# Fitting a nanobody to an OmpR/PhoB-type domain

A surface rich in arginine, lysine and threonine offers many polar partners but little greasy area, so a binder must replace the hydrogen bonds that those groups make with water. This was the problem posed by a largely helical site on the target, an OmpR/PhoB-type domain-containing protein from Bacillota. All structures and binding outcomes here were computed, not measured.

Target sequence: MNPVEIDKHIFYDPEQKKLICDHKTIELTPYQTKILDLLVKADGHVVLRKDLMIALWQTEQYIGAGTLTTHISRLRQKLKKETGTPIICTAKGKGYYVPQTVEK

Starting nanobody: QVQLVESGGGLVQTGDSLRLSCAASGRNFSFEIMGWFRQAPGKERELVAAIIWSDGYTYYADFAKGRFTISRDNAKNMLYLRMSSLKPEDTAVYYCAADEYGDDIETEEDYDYWGQGTQVTVSS

The two are predicted to dock like this:
């Protein structure tokens, strides 16, 4: 599977599970990597909160709904710092997605 | 029936500190996120700081980092914003906001509940 361009100068390599900006690998935690991999592989479709929680914690039930929100917020902050864009968008009441670029 | 009521605004001088409070009340509600937004004259409303109610994770806008502190008192259903080293550009109406789902802590449109706002004016 070839690297996916998710924004200008920003690529995700689904085989190596690595994010690349301007030819530099961006270091992500295991949770951040798993979240981004799921969102990019969804090809712009919304990934439901429950599906992310099952993938991360093998359950929809956990101590607080805010745990996923915290991980998303930290990841968005990391992405803004490293690439200039938060990349991840919210579908309120449903989940998250990474928009698909159709240009070029 | 959910109410958010801000208090603590006023006129202060550059360099002063000020503490805003937001009382949350109402029947059959629970919020996952609460936050403070502000709107200066002629500008769009912007996030100042937010907190995830269940785990206490905090988020700050860049202009607030190091100067503002968001905090909560779960027993009293109170949200606070302590503002220090205030500048004239901090002059704005400050709003308390909350949302049941907490999908996106940073985005104004994700917050369904809003207070009426409290004016903060910082003179030179």
């Amino acid at each position: 599977m070839n690297p996916v361009e998710i924004d200008k100068h920003i690529f995700y390599d689904p085989e190596q599970k690595k994010l690349i900006c301007d030819h530099k690998t961006i270091e992500l935690t295991p949770y951040q990597t798993k979240i981004l991999d799921l969102l990019v592989k969804a090809d712009g479709h919304v990934v439901l909160r429950k599906d992310l929680m099952i993938a991360l914690w093998q359950t929809e039930q956990y101590i607080g709904a805010g745990t996923l929100t915290t991980h998303i917020s930290r990841l968005r902050q990391k992405l803004k710092k490293e690439t200039g864009t938060p990349i991840i968008c919210t579908a309120k009441g449903k989940g998250y997605y990474v928009p698909q670029t159709v240009e070029k | 029936q959910v109410q958010l009521v801000e208090s603590g605004g006023g006129l202060v001088q550059t360099g002063d500190s000020l503490r805003l409070s937001c009382a949350a009340s109402g029947r059959n509600f629970s919020f996952e996120i609460m936050g403070w937004f502000r709107q200066a004259p002629g500008k769009e409303r912007e996030l100042v700081a937010a907190i995830i109610w269940s785990d206490g994770y905090t988020y700050y806008a860049d202009f607030a980092k190091g100067r503002f502190t968001i905090s909560r008192d779960n027993a009293k259903n109170m949200l606070y914003l302590r503002m220090s080293s205030l500048k004239p550009e901090d002059t704005a109406v400050y709003y308390c906001a909350a949302d049941e789902y907490g999908d996106d802590i940073e985005t104004e449109e994700d917050y369904d509940y809003w207070g009426q706002g409290t004016q903060v004016t910082v003179s030179s």

Numbering is sequential along each chain and follows no antibody scheme. Initially, the binder's CDR1 and CDR2 loops lay against a target helix, while its acidic CDR3 formed salt bridges with target Arg49, Lys80 and Lys92. Each design was made from, and compared with, the best so far, called the working design.

## 1. G102F+D104Y+D112E

The model of G102F+D104Y+D112E appeared to show impaired binding. Previously, the binder's Gly102 backbone and Asp104 had hydrogen-bonded to target Thr69 and Thr90, respectively, and binder Asp112 had paired with target Lys92. The variant could not be placed reliably, which left the cause open. The starting design was retained.

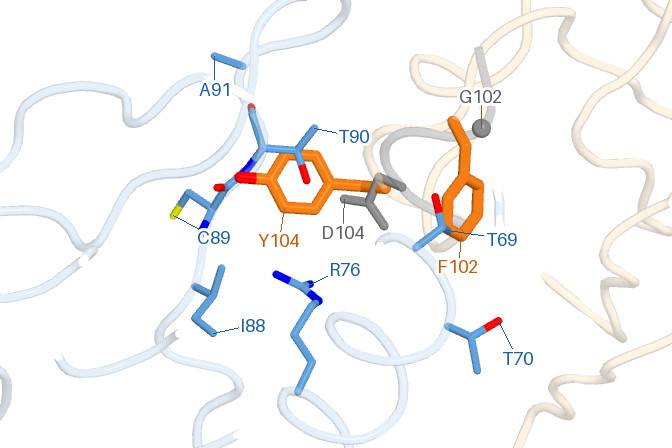
G102F+D104Y overlaid on the earlier pose near target Thr69, Arg76 and Thr90, with old side chains gray, new ones orange and target residues blue. The close-ups each come from a single predicted structure, whose polar contacts are dashed; the text goes by what most predictions agree on, which may be fewer bonds.

## 2. D103G

For D103G, predicted binding was far higher. Binder Asp103 had formed a salt bridge with target Arg49 and hydrogen bonds with target Gly93 and Tyr96. With glycine, the pose shifted and this position's backbone bonded to target Arg76.

Binder Glu32 left target Ala65 and Gly66 to pair with Arg49 and hydrogen-bond to Thr69. Binder Ile33 also settled against that threonine, while binder Ile52 lost contact with target Gly66. Glycine's small size and flexibility probably permitted the new fit. This became the working design.

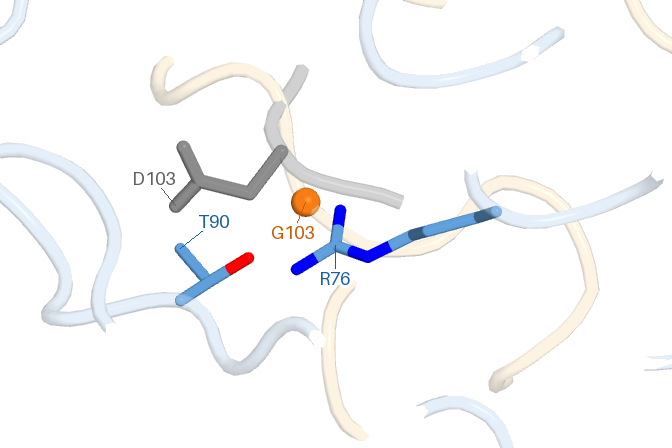
D103G near target Arg76 and Thr90, with the old binder overlaid on the new pose.

## 3. I52V+Y101W

The I52V+Y101W variant was predicted to be better able to bind. In CDR2, Val52 kept the contact with target Thr69, and in CDR3, Trp101 lay against target Lys92 and Gly93 as tyrosine had. The binder's Gly102 backbone gained a hydrogen bond to target Thr90. A broader ring or a shorter aliphatic side chain may have improved the seating, but their effects were not separated. Both edits were carried forward.

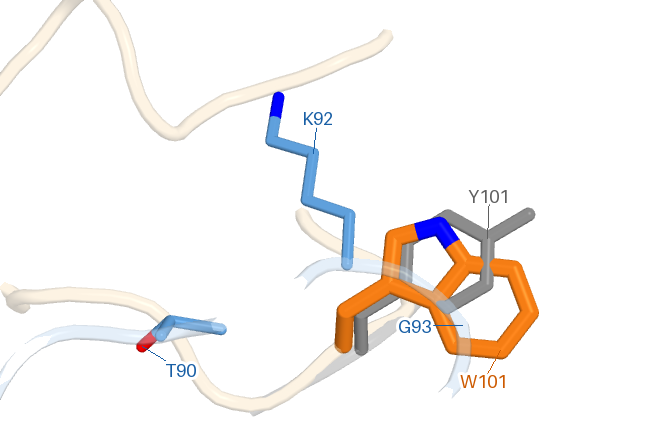
Y101W beside target Thr90, Lys92 and Gly93.

## 4. S54G

When modeled, S54G appeared to leave binding essentially unaffected. Serine and glycine at this CDR2 position both only grazed target Thr67, suggesting that the hydroxyl contributed little. The edit was not kept.

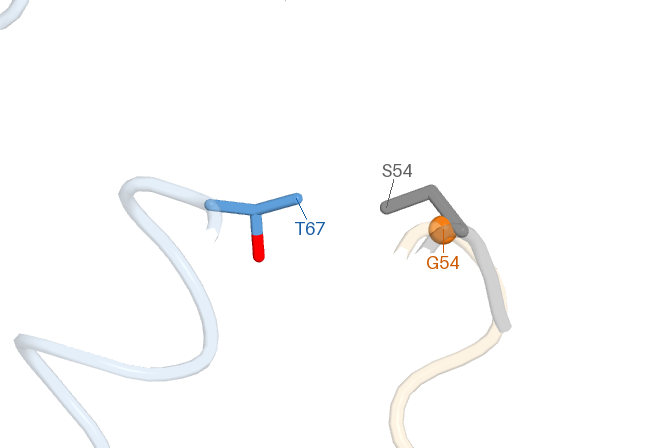
S54G beside target Thr67.

## 5. D104W

For D104W, computed binding was far lower. Binder Asp104 had rested against target Arg76 and formed a salt bridge with target Lys80. Tryptophan lay against target Arg76 and Gln77, where its bulky indole may have fitted poorly without supplying a replacement polar bond. Aspartate stayed.

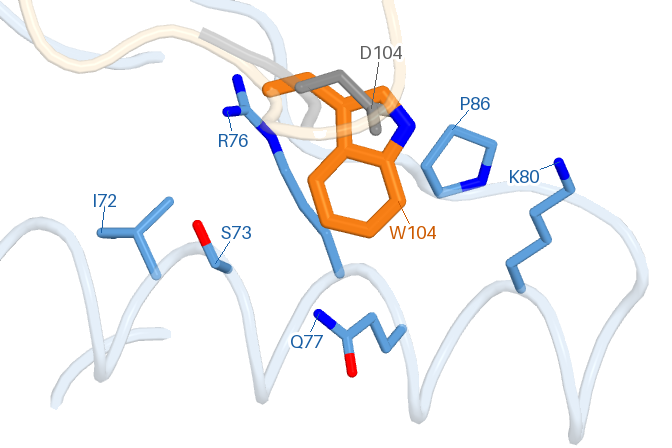
D104W among target Arg76, Gln77, Lys80 and Pro86.

## 6. Y59K+G103A

The Y59K+G103A variant was expected to be much less able to bind. In CDR2, Tyr59 had packed against target Gln77, which lysine scarcely reached. Binder Ala103 touched target Thr90 and Lys92 but lacked glycine's backbone bond to target Arg76. Binder Gly102 lost its bonds to target Arg76 and Thr90, and binder Ile33 left target Thr69.

New contacts, including salt bridges from binder Asp99 and Asp104, did not compensate. The added methyl group may have displaced CDR3, although losing the aromatic ring could also have mattered. Neither edit was kept.

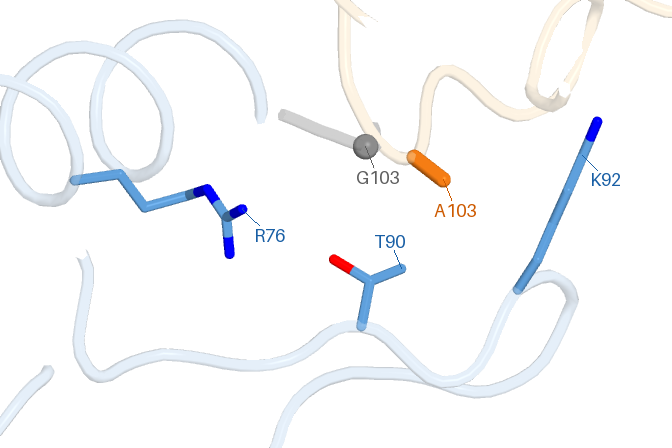
G103A near target Arg76, Thr90 and Lys92.

## 7. N28T+Y57W+D104Y

Modeling N28T+Y57W+D104Y indicated enhanced binding. Position 28 in CDR1 had no stable target contact with either residue. In CDR2, Trp57 kept tyrosine's packing against target Thr70 and Arg74, added Ser73 and gave up a hydrogen bond to Gln77.

Binder Tyr104 stayed against target Arg76 and exchanged the salt bridge to target Lys80 for packing on Pro86 and Ile88, plus a hydrogen bond to the Ile88 backbone. Binder Ile105 loosened from target Ser73. Wider aromatic coverage plausibly helped, and all three edits entered the working design.

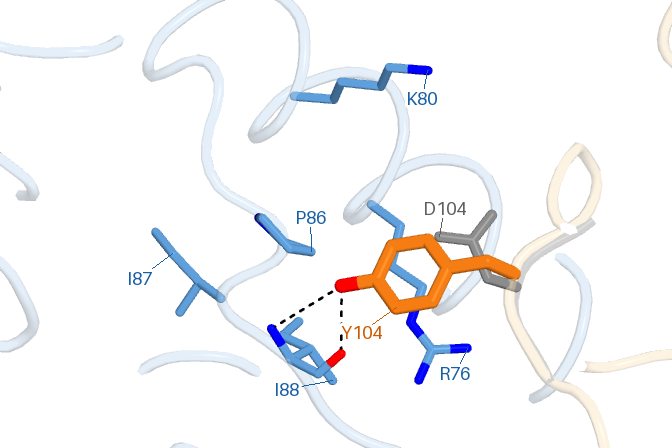
D104Y among target Arg76, Lys80, Pro86 and Ile88.

## 8. T107E

For T107E, predicted binding was about steady. Neither residue at this CDR3 position made lasting contact with the target, so extra negative charge apparently offered little without a partner. Threonine stayed.

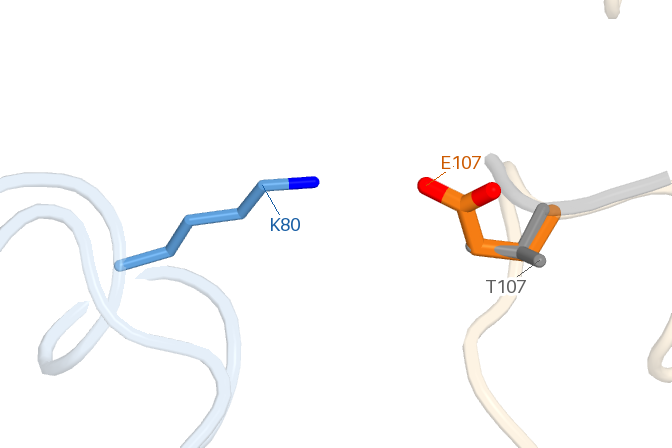
T107E shown with target Lys80.

## 9. F29L+S54G+I105M

The F29L+S54G+I105M variant was predicted to be much less able to bind. Binder position 29 had no stable contact before or after, position 54 lost its light touch on target Gly66 and Thr67, and Met105 grazed only target Ser73, whereas isoleucine had also brushed Gln77.

Elsewhere, binder Ile33 and Val52 left target Thr69, binder Gly102 lost its bond to target Arg76, and binder Asp99 paired with target Lys92. This suggested an indirect disturbance of the loops. The edits were dropped.

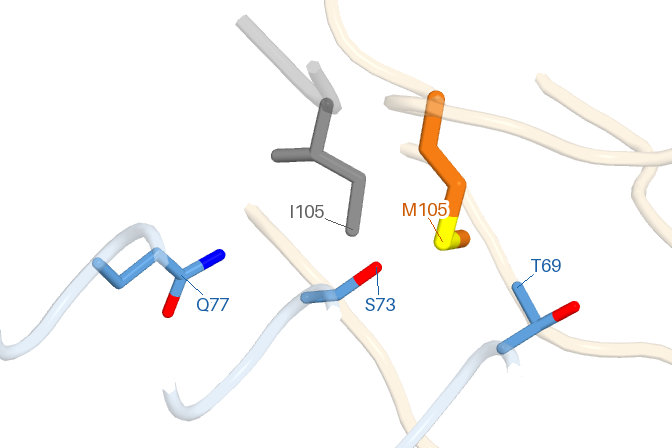
I105M near target Thr69, Ser73 and Gln77.

## 10. S54R+E109Y

In the model, S54R+E109Y appeared to impair binding severely. The long binder Arg54 reached target Tyr62, as did its neighbor Asp55, while binder position 109 still only skimmed target Lys92. Binder Ile33 lost its packing, and binder Gly102 lost its bonds to target Arg76 and Tyr96, the latter passing to binder Gly103. The new contacts may have drawn the loops out of position. Neither edit was kept.

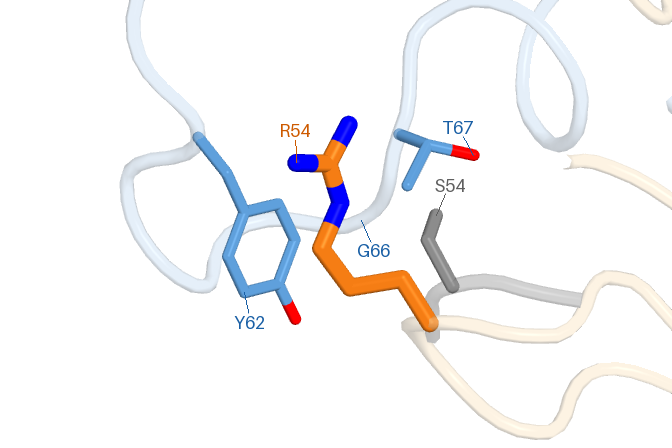
S54R near target Tyr62, Gly66 and Thr67.

## 11. F29L+I105M

For F29L+I105M, computed binding was far lower, so the decline in design 9 did not require S54G. Binder Leu29 made no stable contact, and Met105 only brushed target Ser73. Binder Ile33 again left target Thr69, and binder Gly102 released target Arg76 and Tyr96. Either original side chain might have supported the loops' shape, and both were retained.

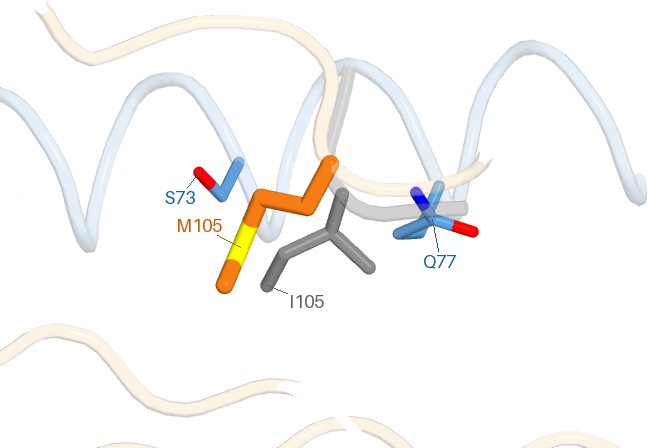
I105M beside target Ser73 and Gln77.

## 12. Y104D

The Y104D reversion was expected to leave the nanobody about as able to bind. Aspartate surrendered the contacts with target Pro86 and Ile88 but restored the salt bridge to target Lys80, and binder Ile105 settled against target Gln77. The two arrangements seemed interchangeable, so tyrosine here was unlikely to explain the gain in design 7. The working design kept Tyr104.

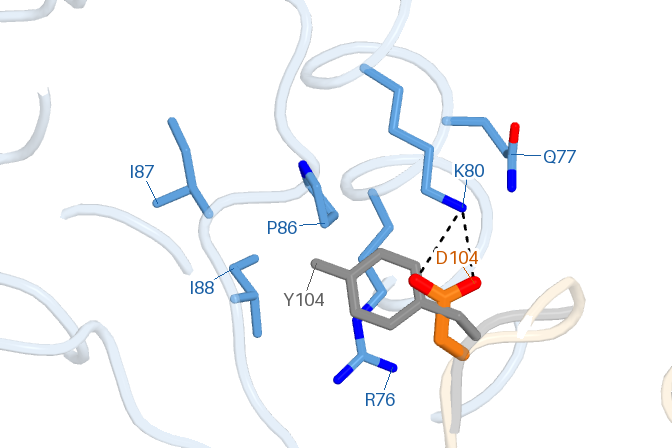
Y104D among target Arg76, Gln77, Lys80 and Ile88.

## 13. T28N+S30N+Y104D

Modeled together, T28N+S30N+Y104D appeared to leave binding largely unaffected. Neither CDR1 position held a stable contact before or after. Binder Asp104 again paired with target Lys80, and the binder's Glu109 backbone gained a bond to target Lys92. Undoing two edits from design 7 at little cost pointed to Y57W as the useful one, although it was never tested alone. The working design was unchanged.

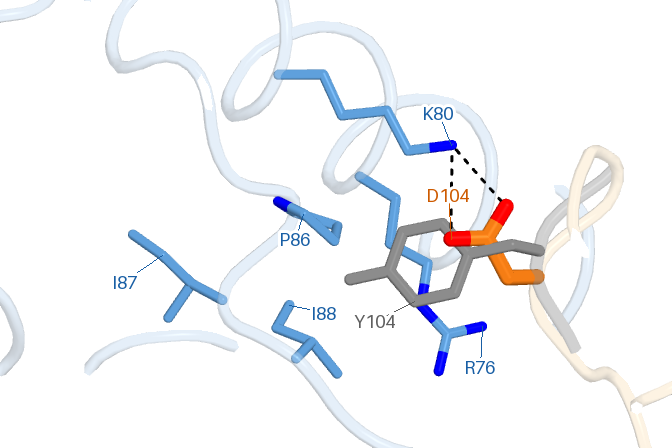
Y104D near target Arg76, Lys80, Pro86 and Ile88.

## 14. D112E

For D112E, predicted binding was lower. Glutamate preserved the charge at this CDR3 position but lost the salt bridge to target Lys92, which paired with binder Asp99 instead. Binder Ile33 lost its packing, and binder Gly102 its bonds to target Arg76 and Tyr96. One extra methylene apparently upset the geometry, and Asp112 stayed.

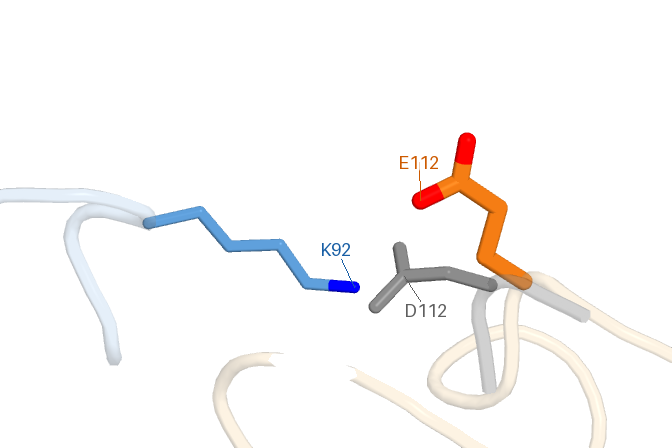
D112E shown with target Lys92.

## 15. G102L+G103D+D112N

The G102L+G103D+D112N variant was predicted to be far less able to bind, and no dependable pose emerged. The edits added side chains to both glycines whose backbones had bonded to target Arg76, and removed the charge that had paired with target Lys92. Crowding and charge loss were both plausible causes. All three edits were dropped.

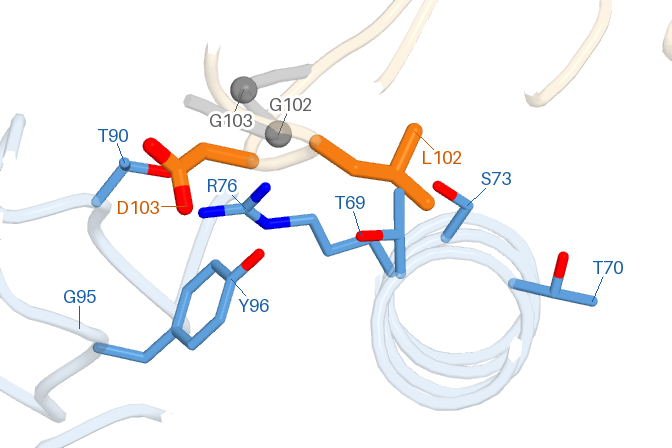
G102L+G103D overlaid on the earlier pose near target Arg76, Thr90 and Tyr96.

## 16. G103L

Modeled alone, G103L appeared to impair binding greatly. The glycine backbone had bonded to target Arg76, whereas the leucine variant had no reliable placement. Together with the aspartate and alanine variants, this suggested that the favored loop shape could not accommodate a side chain here. Glycine stayed.

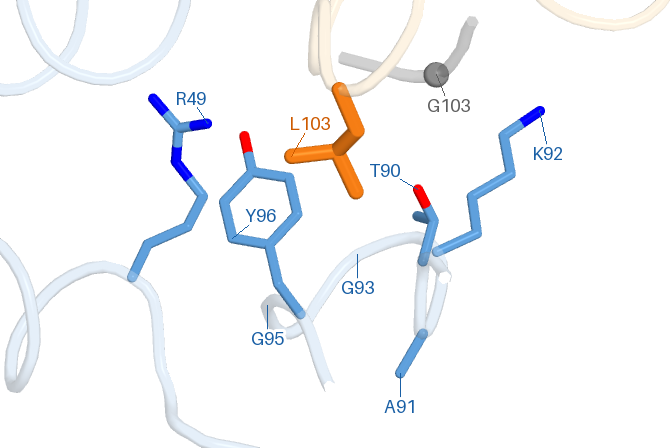
G103L overlaid on the earlier pose near target Arg49, Thr90, Lys92 and Tyr96.

## 17. S54G+I105M

For S54G+I105M, computed binding was far lower. Binder position 54 lost its faint contacts, and Met105 merely grazed target Ser73. Binder Ile33 again left target Thr69, and binder Gly102 released target Arg76 and Tyr96, while binder Asp99 and Asp110 engaged target Lys92.

Every design containing I105M fared much worse, and S54G alone had been neutral in an earlier background, making methionine the likely cause. Its slight direct contacts did not explain the effect, but branched isoleucine may have braced CDR3. Neither edit was kept.

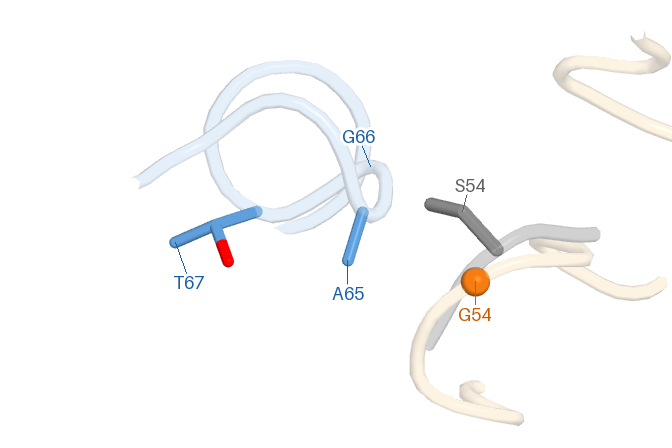
S54G near target Ala65, Gly66 and Thr67.

## What this target wants from a binder

Design 7 was best overall, carrying N28T+I52V+Y57W+Y101W+D103G+D104Y. Its predicted binding was far better than that of the starting nanobody, with moderate confidence in the modeled interface.

Final sequence: QVQLVESGGGLVQTGDSLRLSCAASGRTFSFEIMGWFRQAPGKERELVAAIVWSDGWTYYADFAKGRFTISRDNAKNMLYLRMSSLKPEDTAVYYCAADEWGGYIETEEDYDYWGQGTQVTVSS

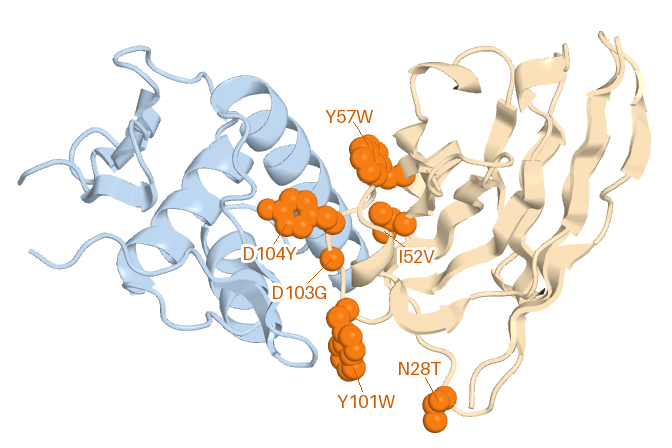
The final complex, with the target pale blue, the binder pale orange and side chains that differ from the start as orange spheres.

The predictions favored a CDR3 that presented bare backbone, with Gly102 bonding to target Arg76, Thr90 and Tyr96, and Gly103 to the same arginine. Around these glycines they favored aromatic packing: binder Trp101 against target Lys92 and Gly93, and binder Trp57 and Tyr59 along the helix. The aliphatic binder residues Ile33 and Val52 covered target Thr69. Acidic binder residues Glu32, Glu106 and Asp112 paired with target Arg49, Lys80 and Lys92, respectively, and binder position 104 accepted either tyrosine or aspartate.

The predictions disfavored side chains at binder position 103, tryptophan at 104 and a longer acid at 112. Combined edits also cast suspicion on bulk at 102, methionine at 105 and the S54R+E109Y pair. In several poorer designs, new salt bridges failed to offset a disturbed Gly102 backbone and lost Ile33 packing, so the models favored preserving those contacts before adding others.